Scientist: How does a binder grip a mostly helical surface where small alanines and larger hydrophobic residues lie among acids and amides? Nonpolar patches need covering without leaving polar groups short of partners. The target is a DUF4404 family protein from Lysobacter, and the binder is a nanobody, numbered sequentially rather than by an antibody scheme.

Target sequence: MPLSRERLEAELTALEAQLPQIEDGSDRHDVLAAFARVANPVLDQAAPEDYAYAVDRVQAMLAARGLVLEDDGVG

Starting nanobody: QLQLVESGGGLVQAGGSLRLSCTASGSVRWNGWFRQGPGKEREFVASIFLSDGSTYYVDSVKGRFTISRDNAKNTLYLQMNSLKSEDTAVYYCAAVNLSGGKRTLHWGKGTRVTVSS

Colleague: All the structures and effects we discuss come from a prediction model, and real binding may differ. We compare each mutant with the current lead, initially the starting nanobody.

Scientist: The first mutant changes binder Asn31 to Met and Arg103 to Leu. What do those residues touch, and how does it fare?

Colleague: Asn31 has no consistent partner. Arg103 lies against the target's Asn40, Leu43 and Val55, forms a salt bridge with Asp44 and hydrogen-bonds to Tyr51. The mutant ranks far worse, with no reliable placement on the target. Leucine cannot make arginine's polar interactions, a likely cause, though the two mutations are not separated.

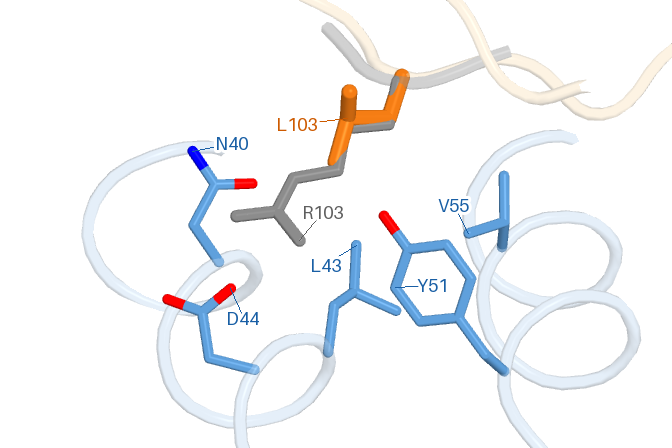
Binder Arg103 to Leu is overlaid on the lead's pose, with the old side chain gray, the new one orange, and target Asn40, Leu43, Asp44, Tyr51 and Val55 blue. Here and below, any dashes link polar atoms that lie close in one sampled model; the discussion ignores those that don't recur across predictions.

Scientist: What about Arg103 to Phe alone, putting a ring among those same target residues?

Colleague: It is predicted to bind worse, and its docking is uncertain. A ring could cover nonpolar surface, but it offers target Asp44 no countercharge, which probably matters.

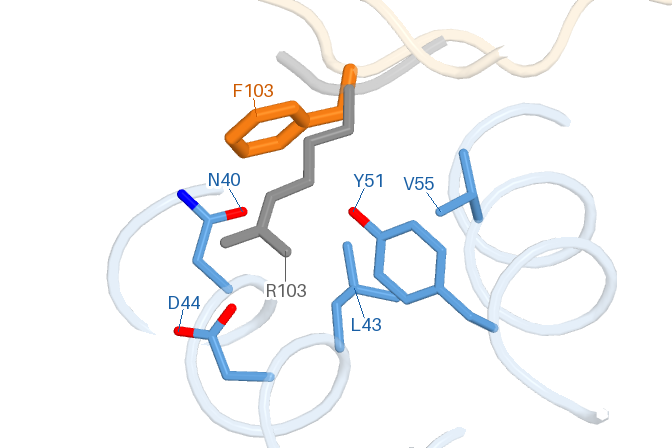
Binder Arg103 to Phe is overlaid on the lead's pose beside target Asn40, Leu43, Asp44, Tyr51 and Val55.

Scientist: And Asn97 to Pro, near the start of CDR3, the nanobody's third binding loop?

Colleague: Asn97 makes no lasting contact with the target. The mutation is expected to hurt, and no clear binding geometry emerges. Direct contacts don't explain this; proline may restrict the backbone and distort the loop.

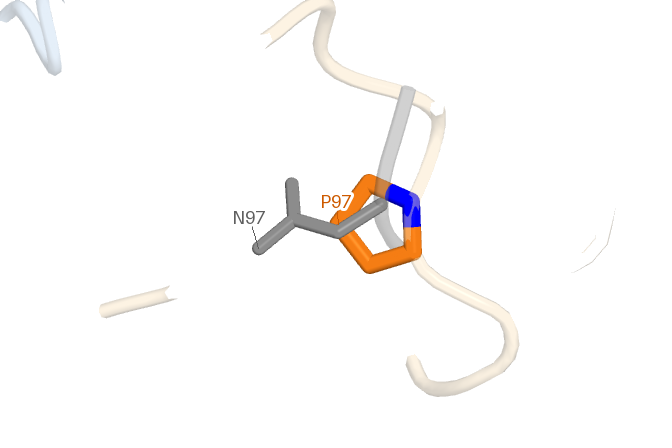
Binder Asn97 to Pro is shown with no target residue near enough to draw.

Scientist: How does Arg103 to Tyr do, replacing the partner of target Asp44 and Tyr51 with a ring that carries a hydroxyl?

Colleague: It ranks worse, without a dependable pose. Tyrosine can donate a hydrogen bond, but that seems a poor substitute for a positive charge on a flexible chain.

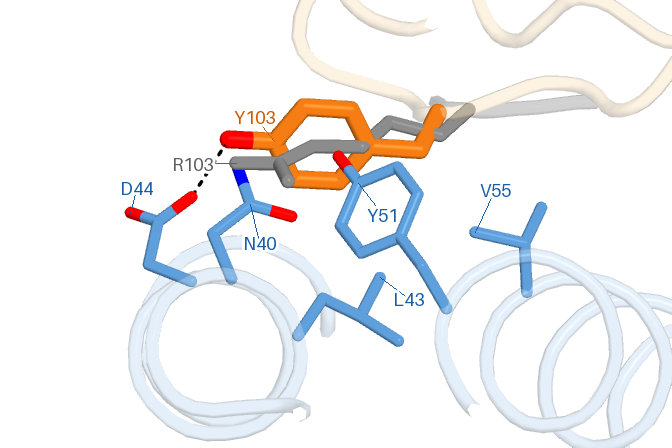
Binder Arg103 to Tyr appears with target Asn40, Leu43, Asp44, Tyr51 and Val55.

Scientist: Further along the loop, binder Leu105 rests on target Ala52 and Asp56, with a backbone hydrogen bond to Gln59. What does Leu105 to Trp do?

Colleague: It is expected to hurt badly, leaving the complex poorly defined. The bulky indole may not fit against the helix while keeping the backbone close enough for that bond. The starting nanobody remains the current lead.

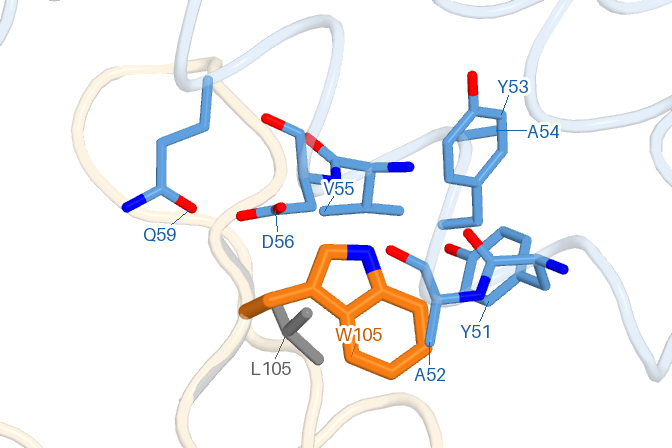
Binder Leu105 to Trp is superposed on the lead's pose near target residues including Ala52, Val55, Asp56 and Gln59.

Scientist: Binder Gly101 only grazes target Ala36 and Asn40. What happens with Gly101 to Leu?

Colleague: That mutant is predicted to bind far better and becomes the current lead. Leu101 covers target Ala33 and Ala36, and its backbone hydrogen-bonds to Asn40. Alanines leave room on a helix face, so the gain plausibly comes from filling nonpolar space that glycine leaves empty.

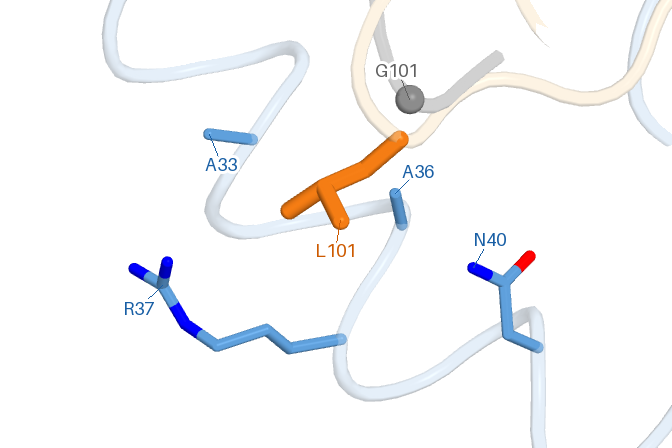
Binder Gly101 to Leu is shown beside target Ala33, Ala36, Arg37 and Asn40.

Scientist: With Leu101 in place, what about Arg103 to Leu together with Leu105 to Lys?

Colleague: In this lead, Arg103 keeps its earlier partners and also hydrogen-bonds to target Asn40, while Leu105 still meets target Ala52, Asp56 and Gln59. The pair ranks far worse and cannot be placed reliably. Lysine might in principle pair with Asp56, but that apparently cannot offset what is removed.

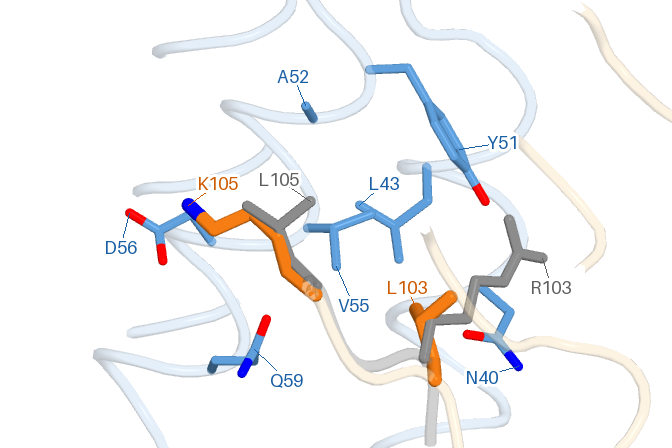
Binder Arg103 to Leu and Leu105 to Lys are overlaid on the lead's pose near target Asn40, Leu43, Tyr51, Ala52, Asp56 and Gln59.

Scientist: Suppose the arginine stays, and Leu105 to Lys comes with Asn31 to Met. Of those two, only Leu105 has steady contacts, around target Ala52.

Colleague: Predicted binding is much worse, with no settled pose. Burying a charge beside Ala52 could be costly, although Met31 may contribute too.

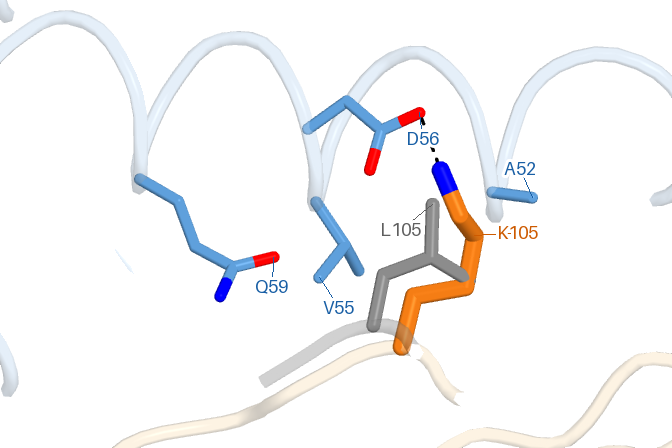
Binder Leu105 to Lys is drawn with target Ala52, Val55, Asp56 and Gln59.

Scientist: What does Arg103 to Tyr do in this lead, where the arginine bonds to target Asn40, Asp44 and Tyr51?

Colleague: It ranks far worse, and its position on the target is unclear. The extra packing from binder Leu101 apparently cannot make up for losing that polar network.

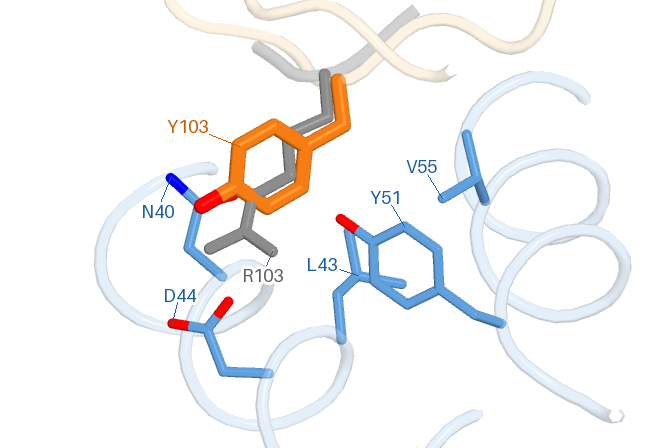
Binder Arg103 to Tyr is seen among target Asn40, Leu43, Asp44, Tyr51 and Val55.

Scientist: How about Trp30 to Tyr with Arg103 to Leu?

Colleague: Trp30, in the nanobody's first binding loop, lies against target Tyr51 and Ala52, so it shares Tyr51 with binder Arg103. The combination is expected to hurt greatly and gives no trustworthy complex. Losing the arginine could be enough, so this says little about Tyr30.

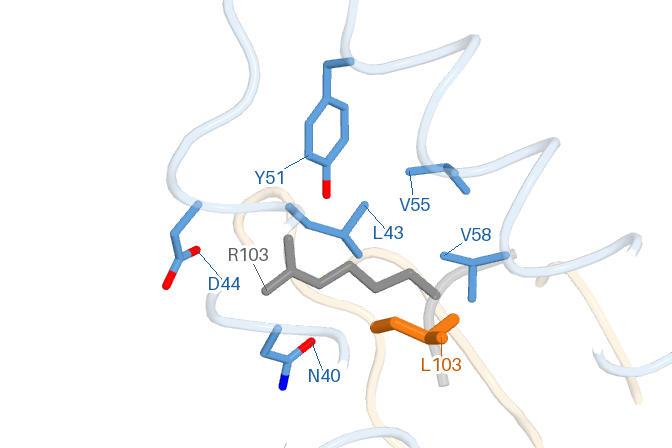
Binder Arg103 to Leu appears beside target Asn40, Leu43, Asp44, Tyr51, Val55 and Val58.

Scientist: Take Leu101 to Ile and Arg103 to His, changing the residue over target Ala33 and Ala36 along with the one paired to Asp44.

Colleague: This mutant is predicted to bind far worse, with its docking unresolved. Histidine is shorter than arginine and mostly neutral, so it probably cannot keep the salt bridge. Isoleucine's own effect is hidden.

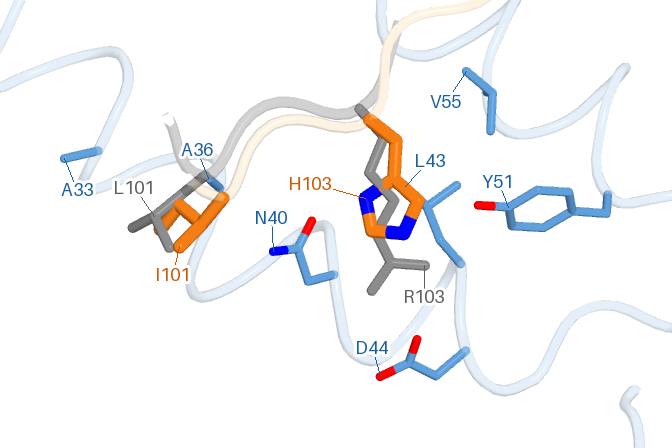
Binder Leu101 to Ile and Arg103 to His are shown with target Ala33, Ala36, Asn40, Leu43, Asp44, Tyr51 and Val55.

Scientist: And Tyr56 to Leu with Leu101 to Tyr?

Colleague: Binder Tyr56 touches target Pro48, away from the alanines beneath Leu101. The mutant ranks far worse and has no convincing pose. Leucine may cover the proline less well, or tyrosine's hydroxyl may suit the alanine patch poorly. The current lead still carries only Gly101 to Leu.

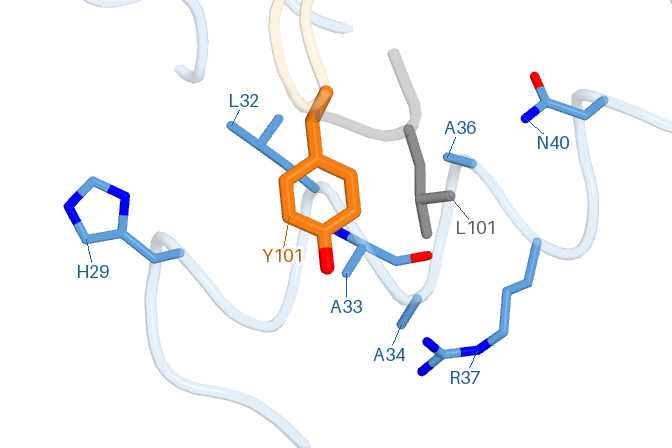
Binder Leu101 to Tyr is superposed on the lead's pose near target His29, Leu32, Ala33, Ala36, Arg37 and Asn40.

Scientist: What comes of Thr55 to Ile and Thr104 to Tyr?

Colleague: Binder Thr55 has no regular target partner, and Thr104 just brushes target Val55 and Gln59. The pair is expected to help, and both mutations enter the current lead. Tyr104 reaches target Leu69, while binder Ile55 still has no steady contact. The ring's longer reach may be responsible, but an indirect effect of isoleucine is also possible.

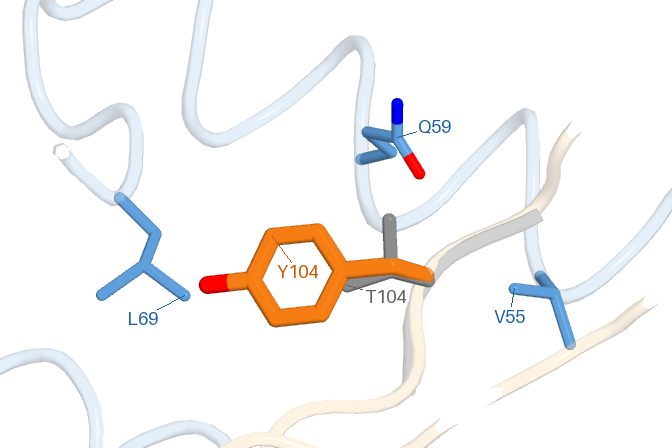
Binder Thr104 to Tyr is drawn with target Val55, Gln59 and Leu69.

Scientist: From there, how do Leu101 to Met and Tyr104 to Ala fare?

Colleague: Leu101 now lies on target Ala33 and Arg37, keeping its backbone bond to Asn40, and Tyr104 meets target Leu69. The mutant ranks worse. Met101 contacts target Leu32 and Ala33 without that bond, and Ala104 scarcely reaches target Val55 and Gln59. Losing either the bond or the ring's packing could explain the drop.

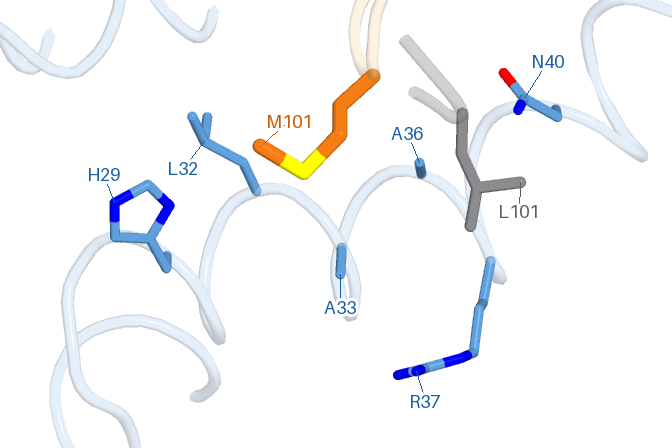
Binder Leu101 to Met appears with target His29, Leu32, Ala33, Ala36, Arg37 and Asn40.

Scientist: What about Arg103 to Leu with Tyr104 to Ile? Here the arginine engages target Asn40, Leu43, Asp44 and Tyr51, and the tyrosine touches Leu69.

Colleague: The pair is predicted to bind much worse, and no reliable arrangement appears. That fits the other arginine replacements and suggests the same missing polar interactions, though Ile104 may add to the cost.

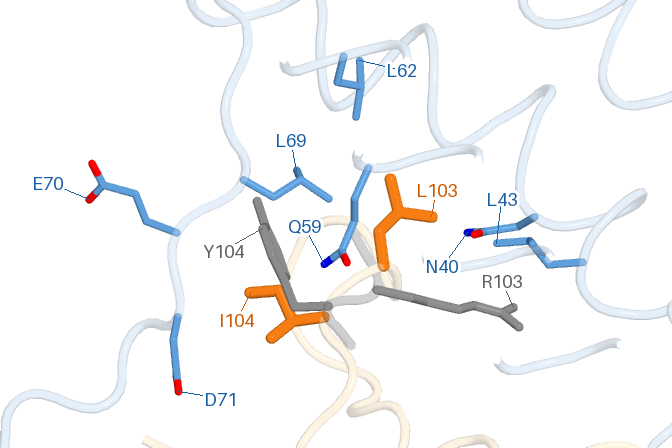
Binder Arg103 to Leu and Tyr104 to Ile are shown near target residues including Asn40, Leu43, Gln59, Leu62 and Leu69.

Scientist: And Leu101 to Phe with Lys102 to Ile?

Colleague: Leu101 has its contacts with target Ala33, Arg37 and Asn40, while Lys102 leans on target Leu62. This mutant ranks better and becomes the current lead. Phe101 covers target Leu32 and Ala33, and Ile102 spans target Leu32 and Leu62. Binder Tyr104 gains target Val68, although neither position 101 nor Arg103 now hydrogen-bonds to target Asn40. A more continuous hydrophobic patch probably outweighs those losses, but neither mutation can be credited alone.

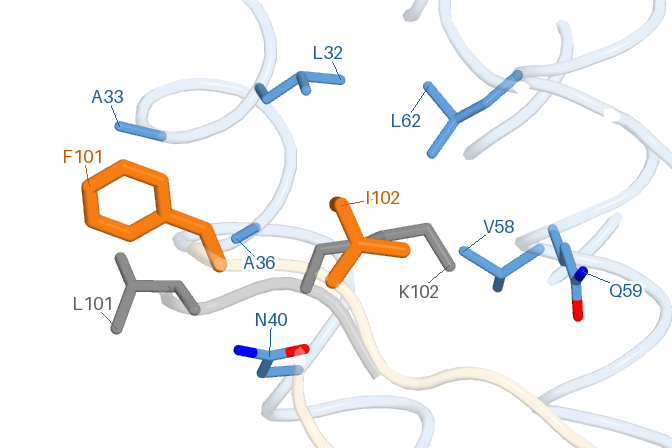
Binder Leu101 to Phe and Lys102 to Ile are drawn with target Leu32, Ala33, Ala36, Asn40, Val58, Gln59 and Leu62.

Scientist: Binder Trp30 sits on target Tyr51 and Ala52, and Tyr104 now on target Gln59 and Val68. What happens with Trp30 to Tyr and Tyr104 to Thr?

Colleague: The mutant ranks about the same, so the current lead stays. Tyr30 keeps only target Tyr51, and Thr104 only Gln59. Binder Arg103 loses target Val55, but binder Phe49 gains target Pro48 and Phe101 gains target His29. These shifts may cancel, and they suggest that Tyr104 is not essential.

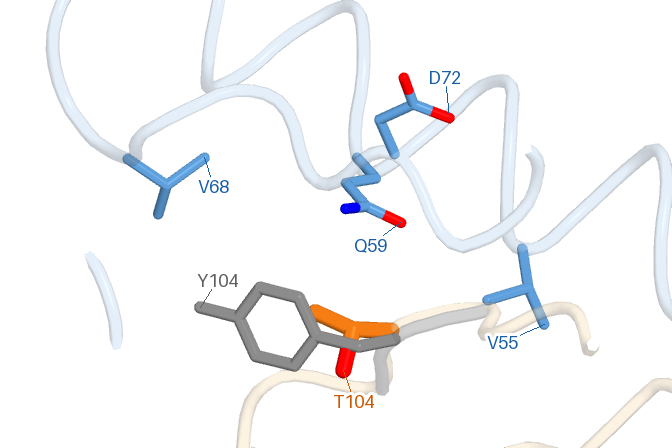
Binder Tyr104 to Thr is seen beside target Val55, Gln59, Val68 and Asp72.

Scientist: How about Tyr56 to Lys and Phe101 to Met, replacing the ring on target Pro48 and the ring on Leu32 and Ala33?

Colleague: Together they are expected to hurt. Lys56 touches target Pro48 and Glu49, while Met101 keeps phenylalanine's partners and restores the backbone bond to target Asn40. Binder Phe49 takes over from Phe44 on target Pro48, and Arg103 loses target Val55. Flexible chains may pack less snugly than the rings, but the contacts alone don't settle it.

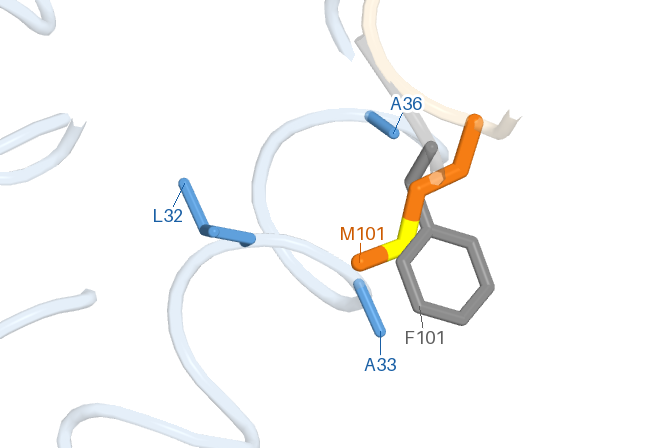
Binder Phe101 to Met is shown with target Leu32, Ala33 and Ala36.

Scientist: And Ser47 to Ile with Phe101 to Trp? The serine only skims target Pro48, while the phenylalanine covers target Leu32 and Ala33.

Colleague: That mutant is predicted to bind worse. Ile47 still hardly reaches Pro48, and Trp101 keeps phenylalanine's partners while adding the backbone bond to target Asn40. Binder Phe49 again replaces Phe44 on Pro48, Arg103 loses target Val55, and Tyr104 loses target Val68. The larger ring might nudge the loop out of position, though Ile47 could also contribute.

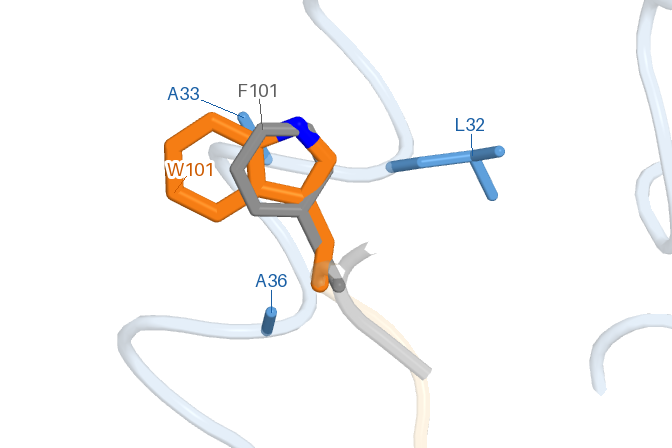
Binder Phe101 to Trp appears beside target Leu32, Ala33 and Ala36.

Scientist: Which design ranks best overall?

Colleague: The one carrying Thr55 to Ile, Gly101 to Phe, Lys102 to Ile and Thr104 to Tyr. It ranks far better than the start, and its interface is predicted with confidence.

Its sequence is: QLQLVESGGGLVQAGGSLRLSCTASGSVRWNGWFRQGPGKEREFVASIFLSDGSIYYVDSVKGRFTISRDNAKNTLYLQMNSLKSEDTAVYYCAAVNLSGFIRYLHWGKGTRVTVSS

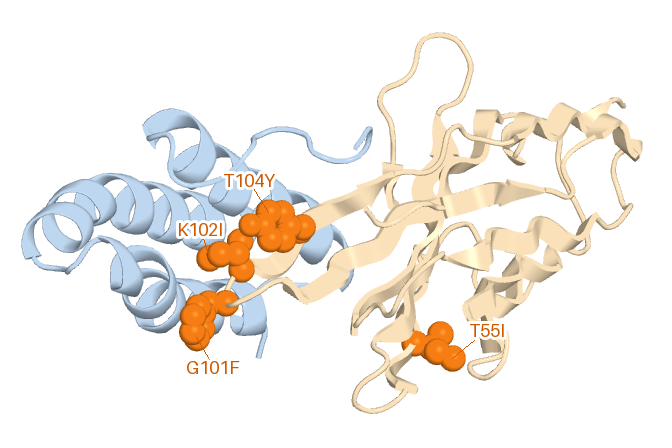
The whole final complex shows the target in pale blue and the binder in pale orange, with side chains that differ from the start as orange spheres.

Scientist: So what does this target want from a binder?

Colleague: The predictions favor a charged anchor flanked by hydrophobic packing. Binder Arg103 is that anchor, pairing with target Asp44, hydrogen-bonding to Tyr51 and lying along Asn40, Leu43 and Val55. Beside it, they favor a substantial nonpolar residue at 101, either leucine or phenylalanine accompanied by Ile102, the latter pair covering target Leu32, Ala33 and Leu62. Binder Leu105 suits the surface at target Ala52 and Asp56, with its backbone bonded to Gln59. Position 104 appears more tolerant.

Aromatic residues support that loop: binder Trp30, Phe34 and Phe49 gather around target Tyr51 and Ala52, while binder Phe44 and Tyr56 cover target Pro48. Their individual importance is less certain, since none is mutated alone.

The predictions argue against replacing Arg103, leaving glycine at 101, or putting proline at 97 or tryptophan at 105. Lysine at 105, leucine or lysine at 56, and methionine, tyrosine or tryptophan at 101 also look unfavorable in the binder, though that evidence comes only from paired mutations.